# Minibinder substitutions against a Neisseriales helix-turn-helix domain protein

The target is a helix-turn-helix domain protein from Neisseriales, or possibly one domain of it.

Target sequence: MPKRNLLKLSPLPIEARFALEALGERITQARKERRLSQREVAEMLGISKTTYVSIEHGRDSAQIGHYARAVWLLDVPGTFLPVPEDDVLALEKGKP

Starting binder sequence: SPGMTASEYAVRTAIALELLDTLIEMGEAAGNPEKARYYRRLFDRVARDFERIYPRMKAREAQ

Here is the predicted structure of the unmutated complex.
Amino acid sequence: MPKRNLLKLSPLPIEARFALEALGERITQARKERRLSQREVAEMLGISKTTYVSIEHGRDSAQIGHYARAVWLLDVPGTFLPVPEDDVLALEKGKP
Amino acid sequence: SPGMTASEYAVRTAIALELLDTLIEMGEAAGNPEKARYYRRLFDRVARDFERIYPRMKAREAQ
């Protein structure tokens, strides 16, 4: 089932850390594009600046809701979700 | 290697789907059906891509 239970298959392994770091980077970019400071976003979200900084670094793994709220507030583009194109293209072309 | 492993792809997908499910619920709770539909479209695309791509990645890694 690809929908809601995939997180149970991978309790905080290194791959989860990489994924959250990538999400945090996209959140950082969206904030900078809006010219907002980390403090300002933290205030808008009702969380501490320290907690918000952890989100941008992908270090708040227990709190997917904080990431969701940041994505919502900053209108983070859906491009934060792509599979790396090189792998997809290689598979679709049938080349190693 | 520039490629993502099947395990990395599965974990990224799981996190993305959980995030998108949360965003859909937020859109519904906020009475914003346009955003809820947007995140639903993304959810469905991510799930569909995973079902198509993941088996191919696993097969490639087995070789």

All structures and outcomes described here are computed predictions, not laboratory measurements.

1. L19F enlarges binder Leu19, which sits on helix 1 among target Leu23, Ile64, Tyr67, Ala68 and Phe80. With the starting design as the running best, predicted affinity decreases sharply. The mutant cannot be placed reliably on the target, which suggests that this hydrophobic pocket has no room for a rigid ring.

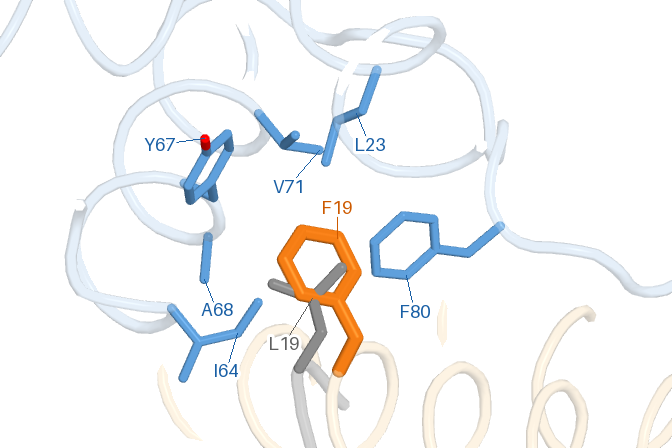
L19F beside target Leu23, Ile64, Tyr67, Ala68, Val71 and Phe80, with the old side chain gray, the new one orange and target residues blue. Each close-up shows one of several predicted models, with close polar atoms joined by dashes; the description keeps to bonds found in a majority of the models.

2. Y38S replaces binder Tyr38 on helix 2, which hydrogen-bonds to the backbone of target Gly78. The computed affinity trails that of the running best. Serine finds no lasting partner and is probably too short to span the gap.

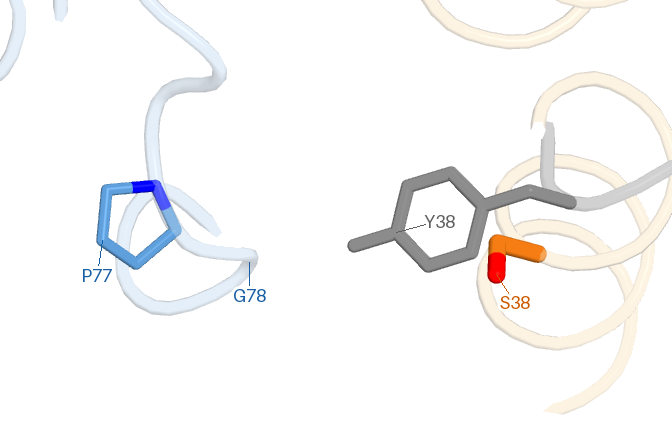
Y38S with target Pro77 and Gly78.

3. I15L/K35N changes binder Ile15 on helix 1, against target Leu7 and Ala16, and binder Lys35 on helix 2, against target Trp72. Once both are in the sequence, affinity is expected to be lower. The leucine moves to target Ala19 and Leu20, the asparagine only grazes Trp72, and binder Tyr39 loses that ring. Either substitution could be responsible.

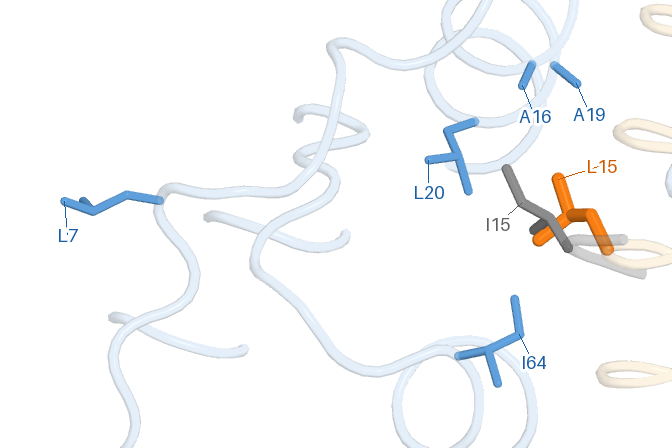
I15L with target Leu7, Ala16, Ala19, Leu20 and Ile64.

4. R52T shortens binder Arg52, a helix 2 residue with no consistent target contact. It probably makes no difference to modelled binding, and the starting design remains the running best. The pose shifts and binder Ile53 meets target Pro84, but the threonine also lacks a partner, which may explain the indifference.

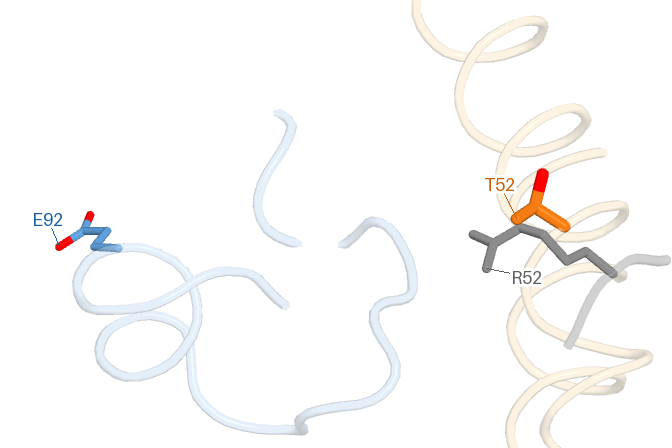
R52T with target Glu92.

5. S7K lengthens binder Ser7, which just brushes target Glu15 from helix 1. Predicted affinity increases, and this mutant becomes the running best. The lysine lies against Glu15, where its reach and positive charge plausibly suit the acidic side chain. Binder Val11 also gains target Leu6, while binder Thr13 and Ala14 gain target Pro2.

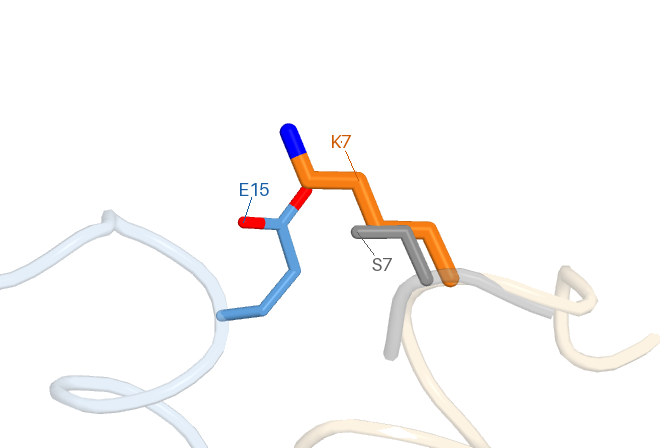
S7K with target Glu15.

6. L17S/K35A trims binder Leu17, which rests on target Pro2 and Arg4, and binder Lys35, beside target Trp72. The computed affinity falls far short of the running best. The alanine still touches Trp72, whereas the serine disengages and binder Thr13 loses Pro2. Lost hydrophobic support for the target's N-terminal loop is a likely cause, though neither substitution is tested alone.

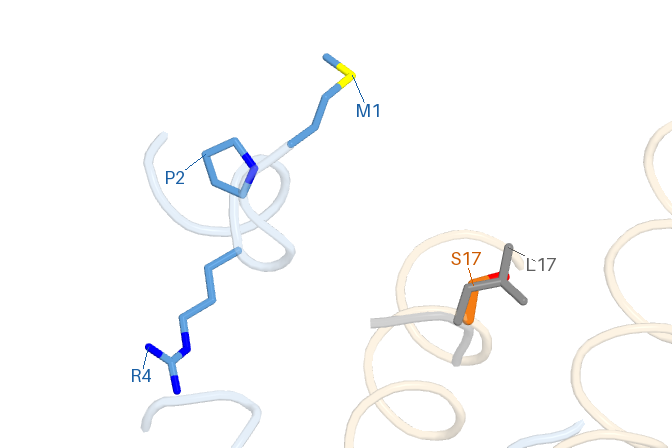
L17S with target Met1, Pro2 and Arg4.

7. D21S removes the charge of binder Asp21 on helix 1, which forms a salt bridge with target Arg4. With serine in place, affinity is expected to be lower. The bridge disappears and binder Leu17 also loses Arg4, suggesting that the carboxylate holds the arginine against the helix.

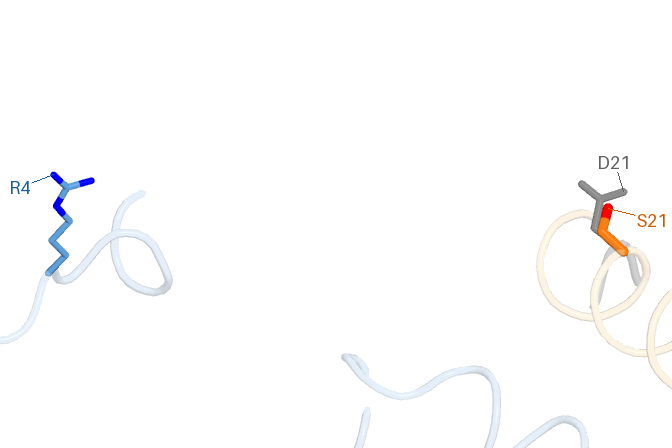
D21S with target Arg4.

8. I15Y puts an aromatic ring in place of binder Ile15, next to target Leu7 and Ala16. The prediction is that it impairs binding. Tyrosine keeps those neighbors and adds target Ala19 and Leu20, but binder Val11 and Ala14 lose target Leu6. As with the earlier leucine, reaching these new partners brings no evident benefit, so compact, β-branched isoleucine may simply fit better.

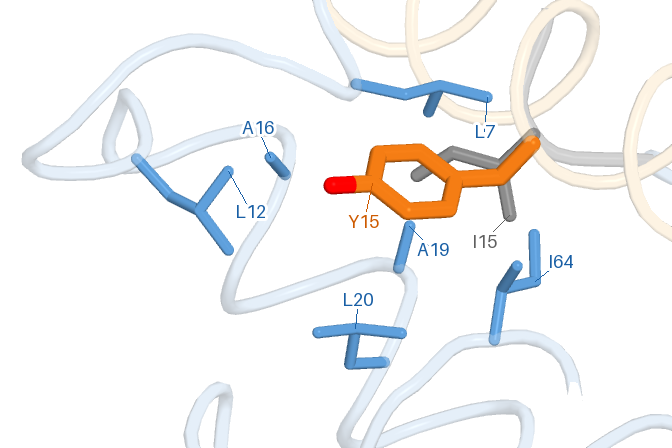
I15Y with target Leu7, Leu12, Ala16, Ala19, Leu20 and Ile64.

9. M4I/R12F alters binder Met4, a loop residue touching target Pro84, and binder Arg12, which meets target Pro82 from helix 1. Relative to the running best, predicted affinity decreases greatly. The phenylalanine contacts target Phe18, Ala19 and Pro82, but the isoleucine has no stable partner, and helix 1 loses contacts with target Pro2 and Leu6. Those losses may outweigh the new packing; the share of each substitution is unknown.

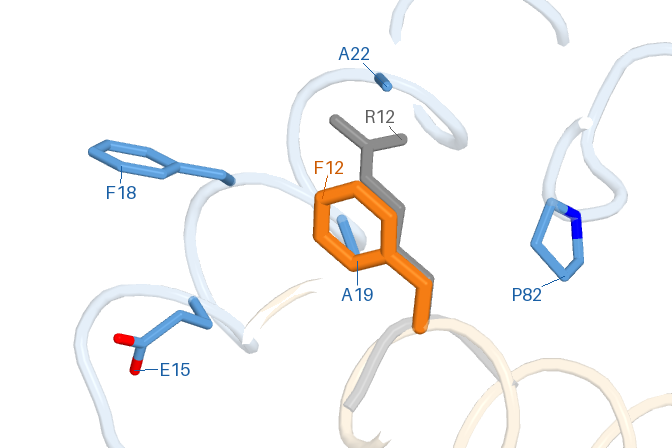
R12F with target Glu15, Phe18, Ala19, Ala22 and Pro82.

10. E18D/F50W shortens binder Glu18, against target Ile64, and enlarges binder Phe50 on helix 2, against target Met1 and Pro2. The computed affinity exceeds that of the running best, and both substitutions carry forward. The aspartate forms a salt bridge with target Arg4 and a hydrogen bond to the backbone of target Asn5, while tryptophan keeps the old ring's partners. Either or both may secure the N-terminal loop.

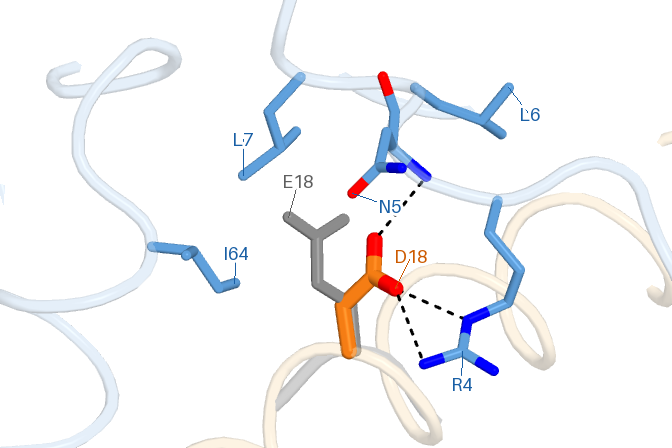
E18D with target Arg4, Asn5, Leu6, Leu7 and Ile64.

11. A10F adds a ring to binder Ala10 on helix 1, which scarcely reaches target Pro2. Once it is in the sequence, affinity is expected to be higher, making this the running best. Phenylalanine lies against target Pro2 and Lys3, probably covering surface that alanine leaves open. Farther away, binder Glu34 gains target Pro96 and binder Tyr38 hydrogen-bonds to target Glu92.

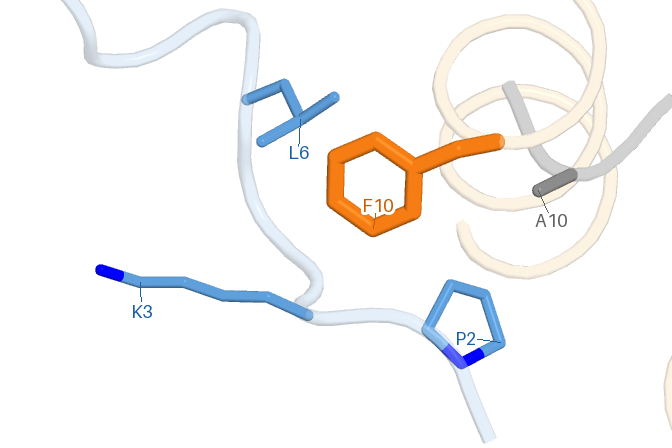
A10F with target Pro2, Lys3 and Leu6.

12. F43L replaces binder Phe43, a helix 2 residue in contact with target Met1. This probably impairs binding, as modelled. Leucine loses Met1 and only skims target Arg4, so the larger ring appears useful for supporting the end of the target chain.

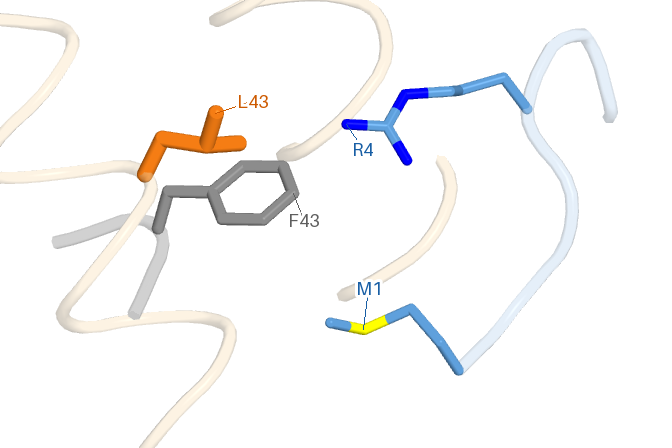
F43L with target Met1 and Arg4.

13. F43D/A47P changes the same phenylalanine along with binder Ala47, which lightly touches target Met1. Predicted affinity decreases steeply against the running best. The aspartate forms a salt bridge with target Arg4 and the proline contacts Met1. These gains presumably cannot offset the missing aromatic ring, the strain of a proline within helix 2, or both.

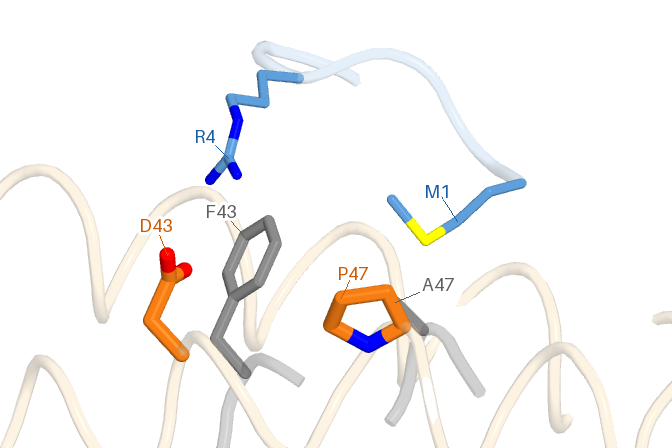
F43D/A47P with target Met1 and Arg4.

14. T13V swaps a hydroxyl for a methyl at binder Thr13, beside target Pro2. The computed affinity trails that of the running best. Valine keeps Pro2 and adds target Pro82, while binder Glu8 loses target Glu15 and binder Tyr38 loses its hydrogen bond to target Glu92. The local contacts do not explain the decline.

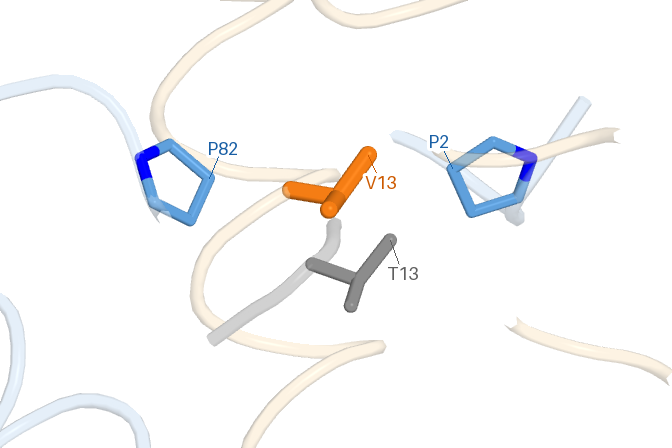
T13V with target Pro2 and Pro82.

15. E8K reverses the charge of binder Glu8, which lies against target Glu15. With this substitution, affinity is expected to be essentially unchanged, and the running best keeps its glutamate. The lysine hardly reaches Glu15, perhaps gaining little because binder Lys7 already pairs with that charge.

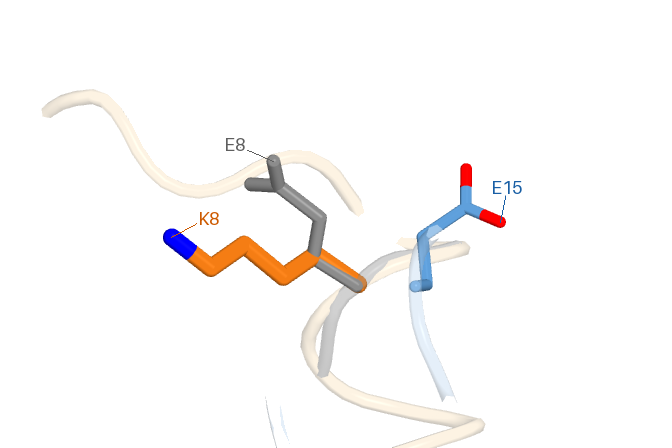
E8K with target Glu15.

16. M26W enlarges binder Met26, late in helix 1, among target Ala68, Arg69 and Trp72. It is predicted to impair binding severely. Tryptophan retains the same neighbors, but binder Glu34 and Tyr38 lose target Pro96 and Glu92. Milder setbacks show similar losses, so the contacts do not explain the size of this one; a bulky ring may fit less easily than flexible methionine.

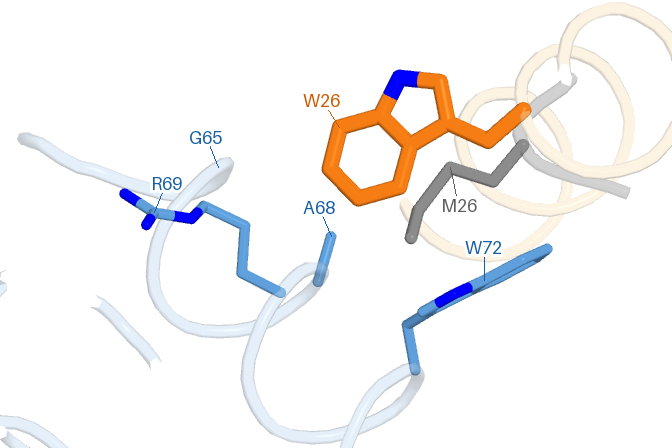
M26W with target Gly65, Ala68, Arg69 and Trp72.

17. L20I/D21M changes binder Leu20, against target Leu81, and binder Asp21, paired with target Arg4. Predicted affinity decreases markedly from the running best. Isoleucine nearly loses Leu81, and methionine touches Arg4 without a salt bridge. The missing charge is consistent with D21S, although the isoleucine may also contribute.

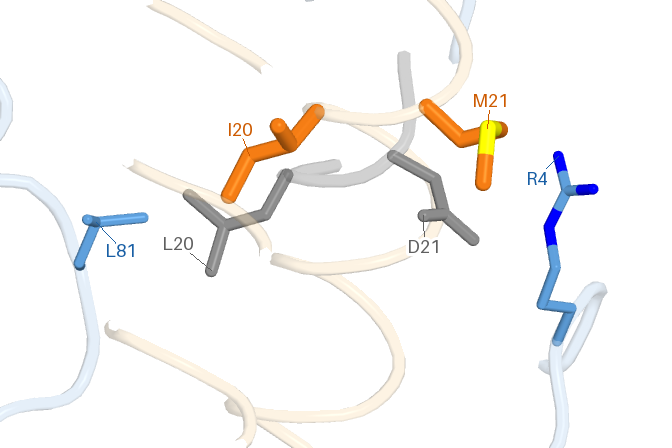
L20I/D21M with target Arg4 and Leu81.

The best design overall is mutant 11, carrying S7K/A10F/E18D/F50W. Its predicted binding is far better than that of the starting design, and its interface is modelled with confidence.

Final binder sequence: SPGMTAKEYFVRTAIALDLLDTLIEMGEAAGNPEKARYYRRLFDRVARDWERIYPRMKAREAQ

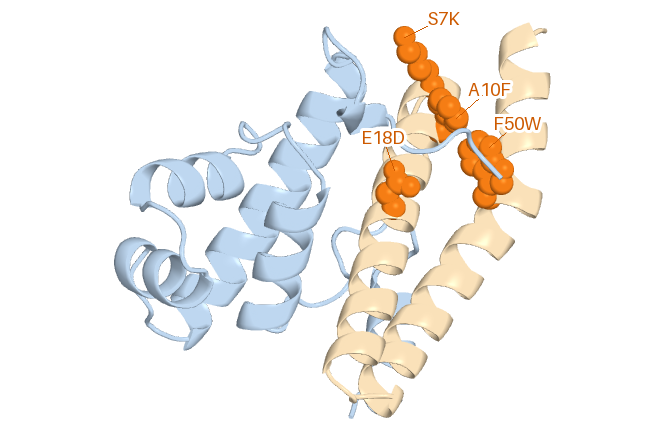
The final complex, with the target pale blue, the binder pale orange and the side chains of S7K/A10F/E18D/F50W as orange spheres.

Against the target's helices, the predictions favor medium-sized, nonaromatic hydrophobic side chains. Binder Ile15 meets target Leu7 and Ala16, binder Leu19 occupies the pocket around target Ile64 and Tyr67, and binder Met26 lies by target Ala68 and Trp72. Binder Leu23 belongs to this patch too, but is never varied. Nearer the start of helix 1, a long, positive side chain at binder position 7 suits target Glu15.

Around the target's N-terminal loop, they favor aromatic rings at binder positions 10 and 43, with Thr13 retained and probably Leu17, and an acidic side chain at position 21 for target Arg4. Binder Asp18 and Trp50 join this surface and are favored as a pair. On helix 2, tyrosine is preferred to serine at position 38, while binder positions 8 and 52 tolerate the substitutions tried.

The predictions argue against aromatic bulk at binder positions 15, 19 and 26, against neutralizing Asp21 or shrinking Phe43, and tentatively against proline within helix 2. They also give little reason to keep a substitution for its new contacts alone, since several mutants gain partners, lose others and end with lower predicted affinity.